# Fitting a minibinder to an acyl carrier protein

A protein surface that mixes acidic and hydrophobic side chains poses a chemical problem. Its nonpolar groups benefit from being covered, while its carboxylates are costly to strip of water unless they find new partners. The site studied here, on an acyl carrier protein from Betaproteobacteria, was such a surface.

Target sequence: MDILTVIRDFLHDRLEIDPATIQPETTLAELQIDSLMLVELIFECEDKFHVTFERDTPAPKNIGELVVIVEEFIAESKKTEQT

Starting minibinder, 94 residues: NIKELIKAIKEQVEKYIKELKERAKELMKKLKKEFYEEIKKIIKEGGGEGPPEEIEKAKKRYIRKKYFIPYFFEIQIEKIEEEEEELILLLLLQ

Predicted structure:
């Protein structure tokens, strides 16, 4: 499942945002996503991709940064699961 | 006038903070419910006894997520309060 698609589906379901308007350069501020909504999105990504986010992970400024963070944790989780 | 505008800003901030508190509580309840359902499933599939490794895994996941909520709640509160103070100051300097 594509990470951007998961993010788009979540935001559409929770905030009724048109998925087509969500691009990597779209900022979280533009979407009015507060810190608790970000936590909910992080939890959704953890569940969908079987990854573990660290609490001290820097907050992303835009969707592209969030995607990169998720990709990094997926890669790290694959190493752990394979052992 | 400016005094009425400042009052309106404070009322909106207070309303948003109350809403944020309720969302944080609801997220905590959802997390606890998901944890309970996960433990229940592990025990059922283990024949009434849950494998220690699976239960420990579920506990670690729950505890980690549980700490995320107050951490990000405080970050959002600090941002809101800083923005409120800055906006009010700018209005008073006009």
């Amino acid at each position: 499942m594509d990470i951007l698609t998961v993010i788009r589906d979540f935001l559409h379901d929770r905030l009724e945002i048109d998925p087509a308007t969500i691009q990597p350069e779209t900022t979280l501020a533009e979407l009015q996503i507060d810190s608790l909504m970000l936590v909910e999105l992080i939890f959704e990504c953890e569940d969908k991709f079987h990854v573990t986010f660290e609490r001290d992970t820097p907050a992303p400024k835009n969707i592209g940064e969030l995607v990169v963070i998720v990709e990094e944790f997926i890669a790290e989780s694959k190493k752990t699961e394979q052992t | 006038n400016i005094k009425e505008l400042i009052k309106a800003i404070k009322e909106q901030v207070e309303k948003y903070i109350k809403e944020l508190k309720e969302r944080a509580k609801e997220l905590m309840k959802k997390l606890k419910k998901e944890f309970y359902e996960e433990i229940k499933k592990i025990i059922k599939e283990g024949g009434g006894e849950g494998p220690p490794e699976e239960i420990e895994k579920a506990k670690k996941r729950y505890i980690r997520k549980k700490y995320f909520i107050p951490y990000f709640f405080e970050i959002q509160i600090e941002k809101i309060e800083e923005e409120e103070e800055e906006l009010i100051l700018l209005l008073l300097l006009q």

All structures and binding outcomes here are a model's predictions, computed rather than measured.

The target presented Leu36, Val39 and Phe43 along a helix, among the acidic Asp34, Glu40, Glu46 and Asp47, with Thr52 to Arg55 in a nearby loop. The binder met this surface with two helices. Each trial made one or more substitutions in the running best, the most favorably predicted design up to that point.

## 1. Arg64Tyr

Arg64, on the binder's second helix, formed a salt bridge with target Glu46, lay against Thr52 and hydrogen-bonded to the Phe53 backbone. The substitution was predicted to be affinity-reducing, and the starting design stayed. The variant could not be placed reliably, but the loss of positive charge opposite Glu46 was a plausible cause.

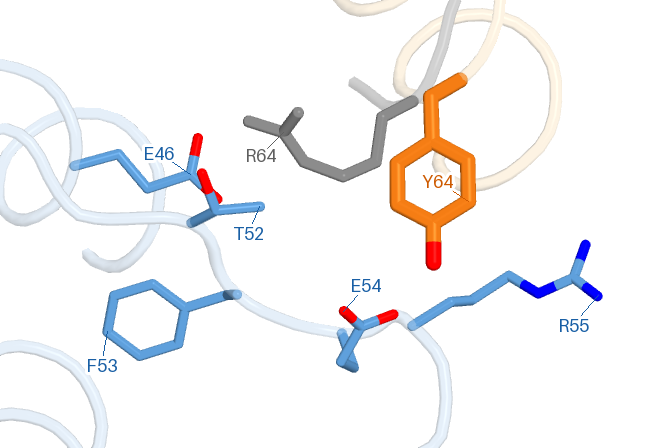
Arg64Tyr overlaid on the earlier pose, with the old side chain gray, the new one orange, and target Glu46 and Thr52 to Arg55 blue. Each close-up shows one of several predicted models, with close polar atoms joined by dashes; the discussion ignores those that don't recur across predictions.

## 2. Arg23His + Arg64Leu

Arg23, on the first helix, paired with target Asp34 and rested on Leu36, while Arg64 engaged Glu46 and the loop. Computationally, this binder bound unfavorably compared with the running best and was dropped. Its binding geometry was uncertain. Leucine is uncharged and histidine mostly neutral, so both salt bridges were probably compromised.

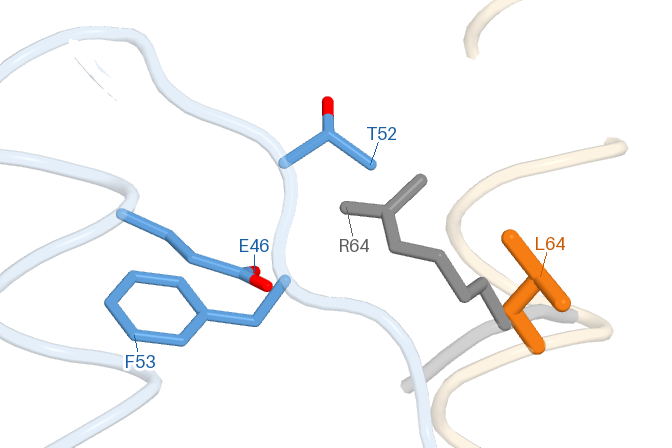
Arg64Leu overlaid on the earlier pose, near target Glu46, Thr52 and Phe53.

## 3. Phe72Ala

The ring of Phe72, on the second helix, lay against target Ser35 and Val39. The predicted affinity conferred by Phe72Ala exceeded that of the running best, and the substitution was carried forward.

Ala72 kept both contacts and added target Leu36. Binder Leu27 also reached Leu36, while Phe73 left it and Gln76 stopped packing against Ser35. A methyl group may have let the helices settle together where the ring had been too bulky.

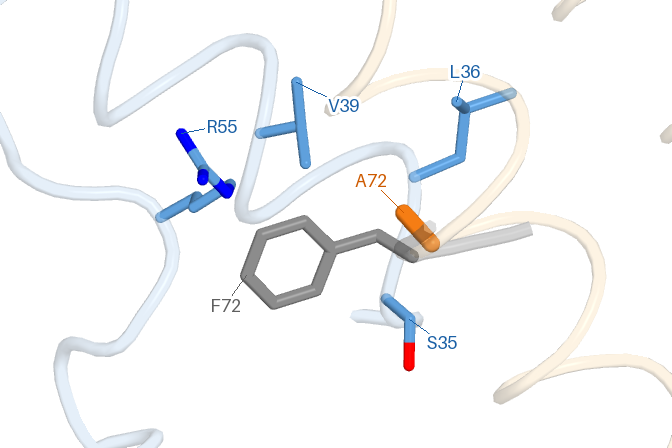
Phe72Ala beside target Ser35, Leu36, Val39 and Arg55.

## 4. Gln76Ala + Glu85Lys

Gln76 touched target Asp34 and hydrogen-bonded to both the side chain and backbone of Ser35. Glu85, farther along the second helix, had no lasting contact. The pair was classified as affinity-neutral in the prediction and was not kept.

Lys85 stayed unengaged, while the backbones of binder Ala76 and Ala72 hydrogen-bonded to Ser35, perhaps compensating for the missing amide.

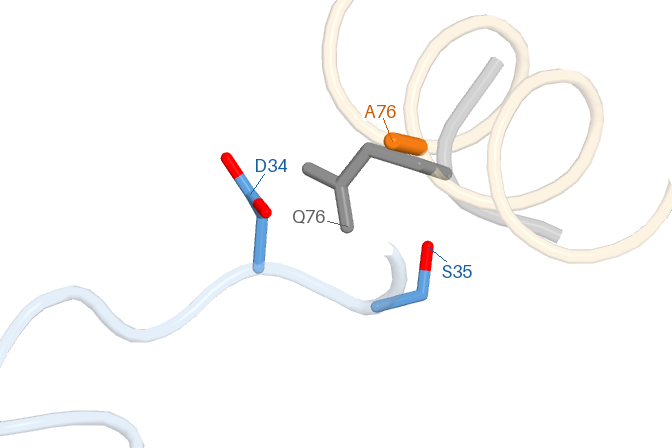
Gln76Ala beside target Asp34 and Ser35.

## 5. Arg64His + Ala72Tyr

In the running best, Arg64 contacted target Thr52 and the Phe53 backbone, and Ala72 met Ser35, Leu36 and Val39. In the model, the double mutant bound less favorably and was set aside.

His64 kept Thr52 and hydrogen-bonded to Glu46, but lost the backbone bond. Tyr72 lay against target Leu38 and Val39. Binder Phe68 gained packing, while Tyr16 and Gln76 lost contact with target Asp34. This suggested a shifted fit, to which either substitution could have contributed.

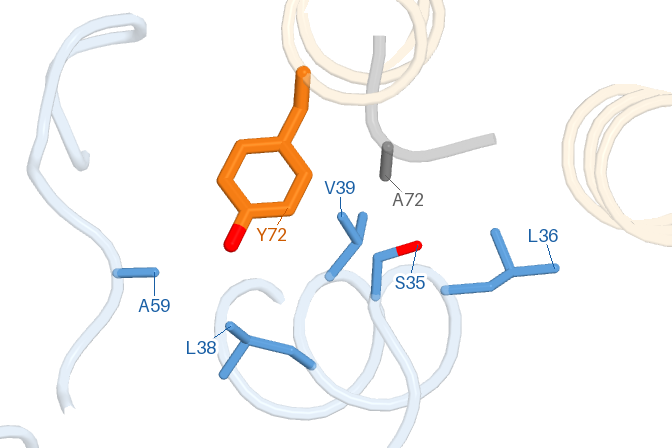
Ala72Tyr among target Ser35, Leu36, Leu38 and Val39.

## 6. Arg64Lys + Lys79Ser

Arg64 held the target loop at Thr52 and Phe53, whereas Lys79, on the same helix, only grazed Ser35. The pair's computed affinity trailed that of the running best, which stood. No dependable arrangement emerged. Lysine keeps the charge but lacks arginine's reach and broad hydrogen-bonding group, which may have mattered, although Lys79Ser was not tested separately.

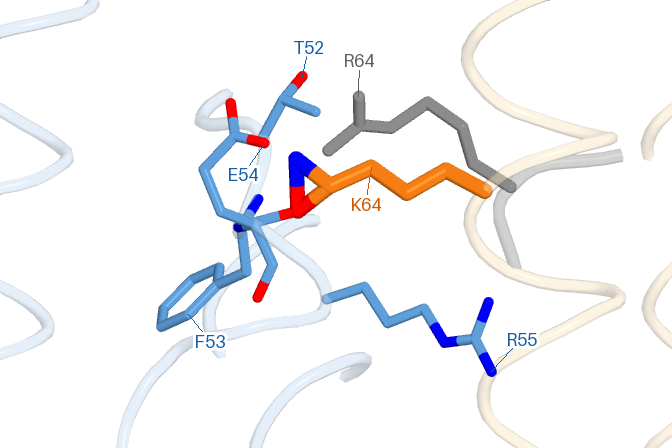
Arg64Lys near target Thr52, Phe53, Glu54 and Arg55.

## 7. Lys10Arg + Lys65Arg + Ile75Ala

Lys10, on the first helix, had no regular partner. On the second, Lys65 lay across target Phe43 and paired with Glu46 and Asp47, and Ile75 touched Ser35. The combination was predicted to be affinity-enhancing and became the running best.

Arg65 retained the lysine's contacts and added a hydrogen bond to the Phe43 backbone. Neither Arg10 nor Ala75 engaged the target steadily, but Gln76 regained its packing against Ser35. The added bond offered a likely explanation, though no variant isolated it.

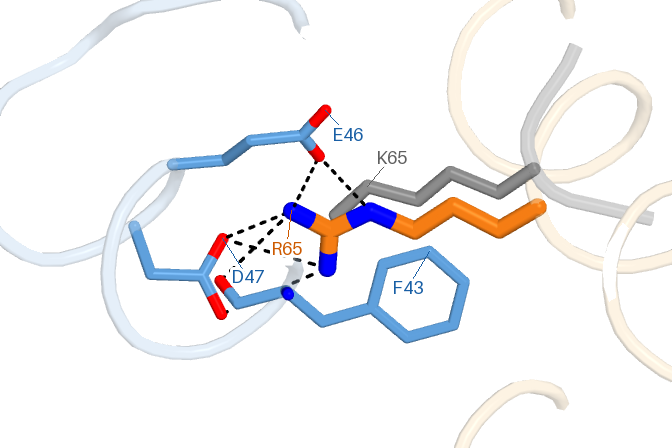
Lys65Arg beside target Phe43, Glu46 and Asp47.

## 8. Tyr16Asn + Ala72Leu

Tyr16, on the first helix, hydrogen-bonded to target Asp34, and Ala72 sat against Ser35, Leu36 and Val39. Computationally, this binder bound far less favorably than the running best and was discarded. It had no trustworthy placement. Asparagine was probably too short to reach Asp34, and leucine may have crowded the target helix.

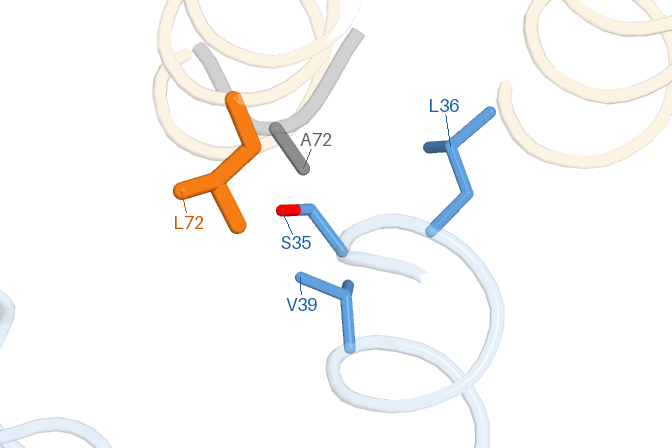
Ala72Leu beside target Ser35, Leu36 and Val39.

## 9. Arg64Lys + Arg65Lys + Gln76Arg

Between them, the two arginines paired with target Glu46 and Asp47 and bonded to the Phe53 and Phe43 backbones. Gln76 contacted Asp34 and Ser35. The expected affinity fell far below that of the running best, so nothing was kept.

The new contacts were unresolved. Since the variant was more positive overall, charge alone seemed insufficient for this acidic site, and hydrogen-bond geometry probably mattered too.

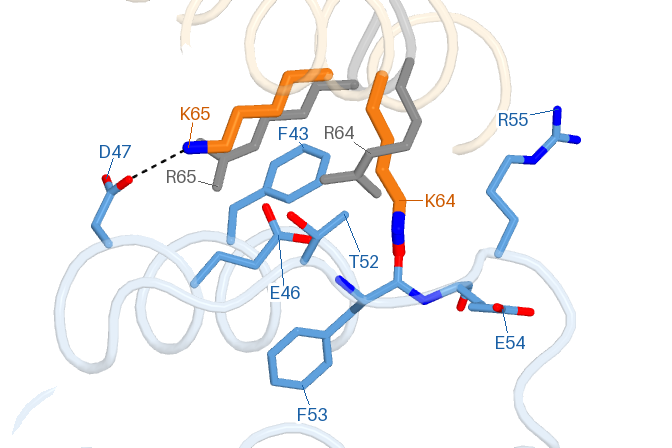
Arg64Lys and Arg65Lys near target Phe43, Glu46, Asp47, Thr52 and Phe53.

## 10. Arg23Ile + Arg64Met

Arg23 and Arg64 formed salt bridges at opposite ends of the site, with target Asp34 and Glu46 respectively. The prediction classed this mutant as strongly affinity-reducing, and it was dropped. No convincing complex was found. Isoleucine and methionine can mimic arginine's nonpolar stem but not its charged tip, which presumably left both acids less well partnered.

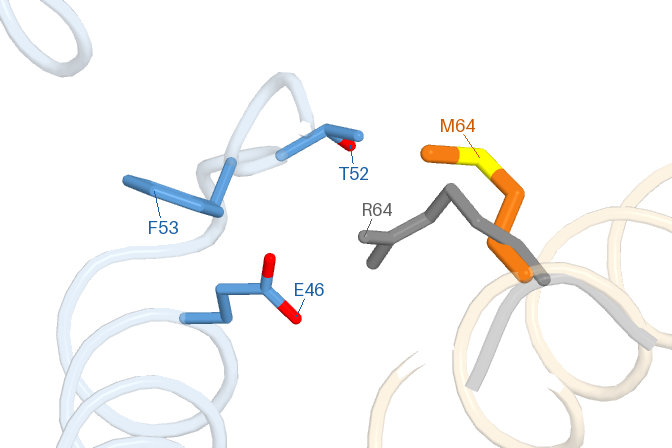
Arg64Met overlaid on the earlier pose, near target Glu46, Thr52 and Phe53.

## 11. Arg23Glu

Arg23 offered its charge to target Asp34 while packing against Leu36. The binder carrying Arg23Glu was modelled to bind much less favorably than the running best and was not retained.

Although its placement was uncertain, this single substitution tied the loss to position 23. Reversing the charge likely turned attraction to Asp34 into repulsion.

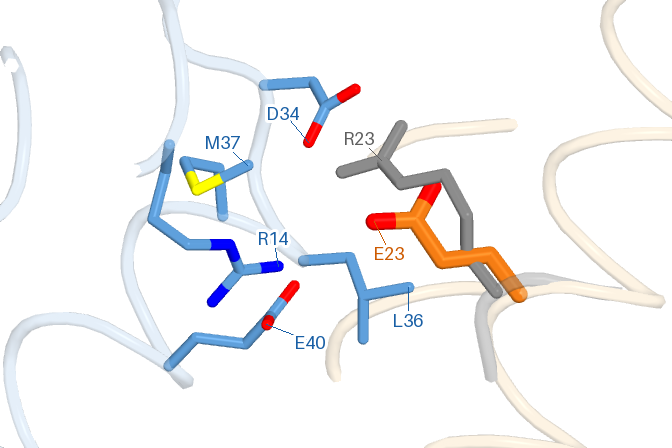
Arg23Glu overlaid on the earlier pose, near target Asp34, Leu36, Met37 and Glu40.

## 12. Leu31Asp + Arg61Ala + Ile69Phe

Leu31, on the first helix, made no persistent target contact. On the second, Arg61 brushed target Asp47, and Ile69 lightly met Leu36 and Phe43. Predicted affinity trailed that of the running best by a wide margin, and the variant was discarded.

These faint contacts did not explain the loss, and no reliable geometry emerged. Aspartate might have destabilized the binder's helix, or phenylalanine crowded the interface.

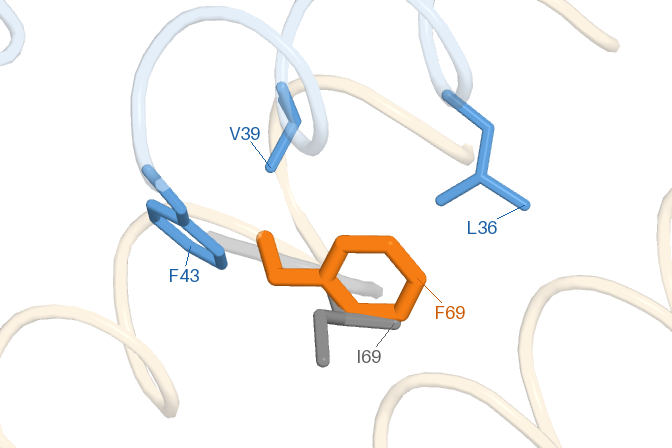
Ile69Phe overlaid on the earlier pose, near target Leu36, Val39 and Phe43.

## 13. Glu22Ile

Glu22, next to Arg23 on the first helix, had no stable contact with the target. Its replacement was computed to be affinity-neutral, leaving the running best unchanged. Ile22 found no partner either. Successive helical residues point about 100 degrees apart, which probably explained this tolerance beside a sensitive position.

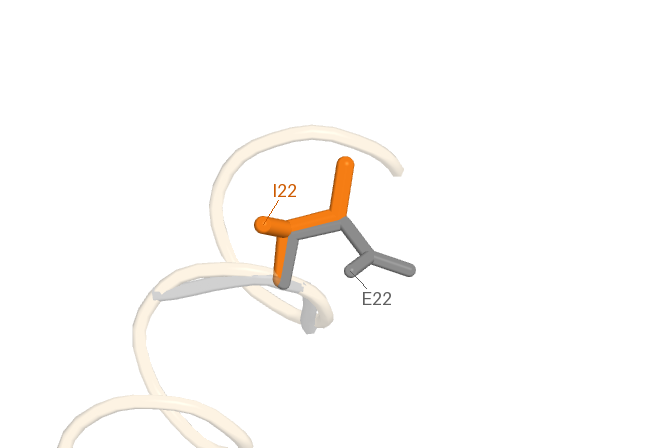
Glu22Ile, with no target residue close enough to be drawn.

## 14. Arg23Ile + Ala24Gly + Leu31Met

Arg23 engaged target Asp34 and Leu36, Ala24 just reached Leu36, and Leu31 lacked a steady partner. Computationally, the triple mutant compared very unfavorably with the running best and was dropped. Its contacts could not be assigned. Losing the salt bridge was a likely cause, and flexible glycine may also have weakened the helix.

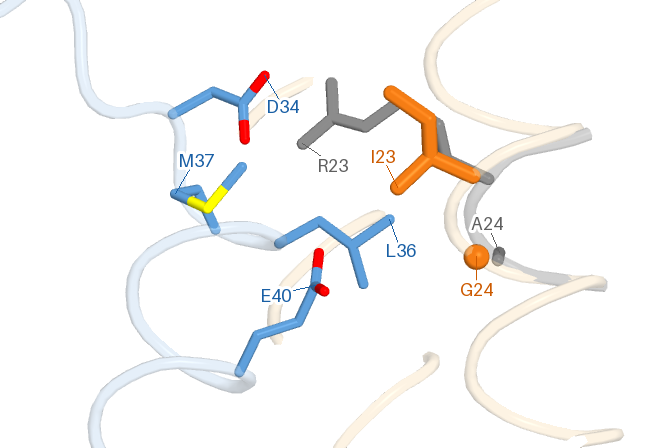
Arg23Ile and Ala24Gly overlaid on the earlier pose, near target Asp34, Leu36, Met37 and Glu40.

## 15. Tyr16Arg + Arg23Tyr + Arg64Tyr

Tyr16 and Arg23 shared target Asp34, while Arg64 linked Glu46 with the loop. The modelled affinity lay far below that of the running best, which stayed. The binding mode was unclear. An arginine at position 16 apparently could not make up for removing two others, and Arg64Tyr had already been unfavorable alone.

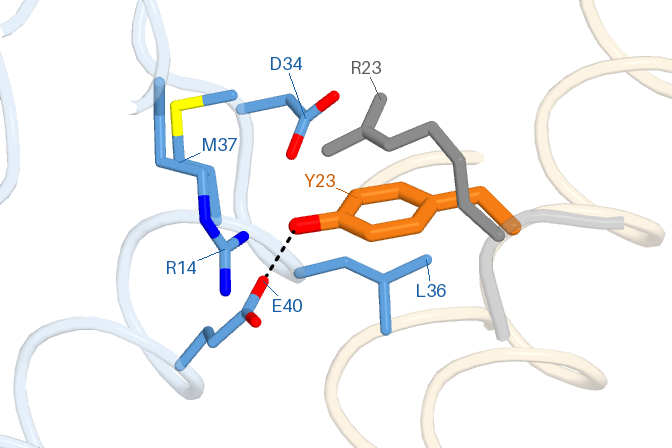
Arg23Tyr near target Arg14, Asp34, Leu36, Met37 and Glu40.

## 16. Leu20Lys + Arg23Ile + Leu31Trp

On the first helix, Leu20 and Arg23 both covered target Leu36, with Arg23 also pairing with Asp34. Leu31 had no consistent contact. The mutant was predicted to be strongly affinity-reducing and was set aside. It could not be positioned with confidence. It plausibly put a charge against a nonpolar patch while removing one from beside an acid.

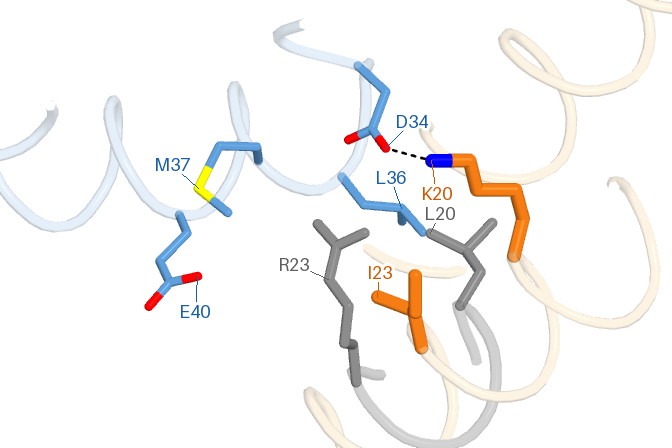
Leu20Lys and Arg23Ile near target Asp34, Leu36, Met37 and Glu40.

## 17. Arg65Asn + Phe68Trp + Ala72Val

Along the second helix, Arg65 engaged target Phe43, Glu46 and Asp47, Phe68 lay against Phe43 and Arg55, and Ala72 met Ser35, Leu36 and Val39. In the model, this binder bound far less favorably than the running best and was discarded.

No well-defined complex resulted. Asparagine cannot form salt bridges, and the two larger side chains may have overfilled the interface.

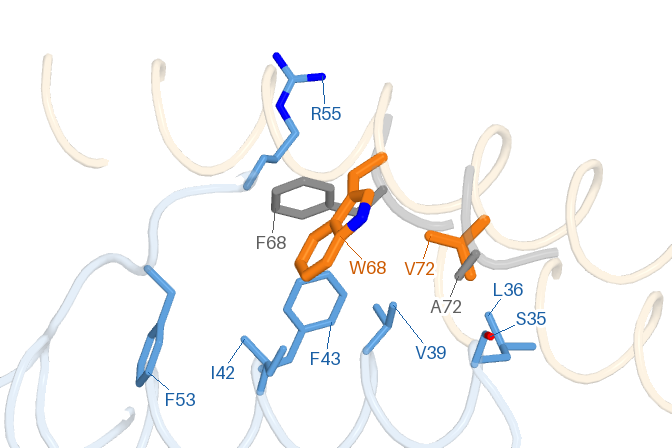
Phe68Trp and Ala72Val among target Ser35, Leu36, Val39, Phe43 and Arg55.

## 18. Leu27Ala + Phe68Leu

Leu27, on the first helix, rested on target Leu36 and Glu40, and Phe68 on Phe43 and Arg55. The pair's predicted affinity exceeded that of the running best, and both substitutions were kept.

Ala27 only skimmed Glu40, while Leu68 retained Phe43 but not Arg55. Binder Ile69 now packed against Phe43, and Ala72 lost Leu36. Smaller side chains may have improved the seating around Phe43, though the contacts did not fully explain the gain and neither substitution was tested alone.

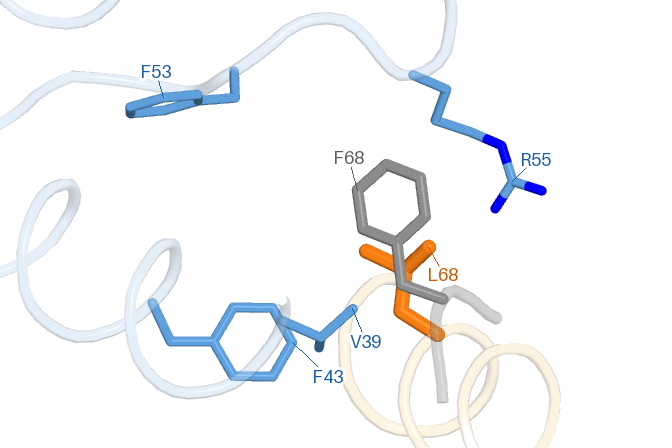
Phe68Leu among target Val39, Phe43, Phe53 and Arg55.

## The resulting design

The best design overall came from trial 18 and carried Lys10Arg + Leu27Ala + Lys65Arg + Phe68Leu + Phe72Ala + Ile75Ala. Its predicted binding was far better than that of the start, and its interface was modelled with confidence.

Final sequence: NIKELIKAIREQVEKYIKELKERAKEAMKKLKKEFYEEIKKIIKEGGGEGPPEEIEKAKKRYIRRKYLIPYAFEAQIEKIEEEEEELILLLLLQ

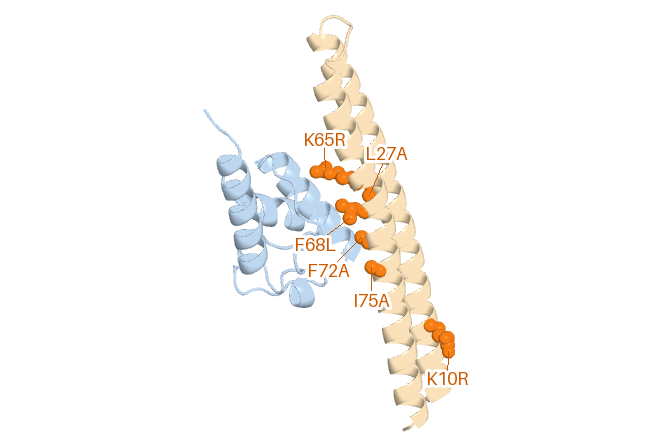
The whole final complex, with the target pale blue, the binder pale orange and side chains that differ from the start as orange spheres.

## What this target wants from a binder

The predictions favored arginines at both ends of the site. At one end, binder Arg23 paired with target Asp34, supported by a hydrogen bond from Tyr16. At the other, binder Arg61, Arg64 and Arg65 met Glu46 and Asp47, with Arg64 and Arg65 also bonding to the target backbone. Every variant that replaced Arg23 or Arg64 fared worse, although most carried other substitutions too.

In between, the predictions favored modest nonpolar side chains: Leu20 against target Leu36, Leu68 and Ile69 against Phe43, and Ala72 against Ser35 and Val39. The preference for alanine over phenylalanine at 72 was the best isolated of these. Binder Gln76 supplied hydrogen bonds to Ser35 but appeared replaceable by alanine.

The predictions argued against an acid facing target Asp34 and against giving up the arginines, even for lysine. More tentatively, since the evidence came from combined substitutions, they also disfavored added bulk at binder positions 68 and 69.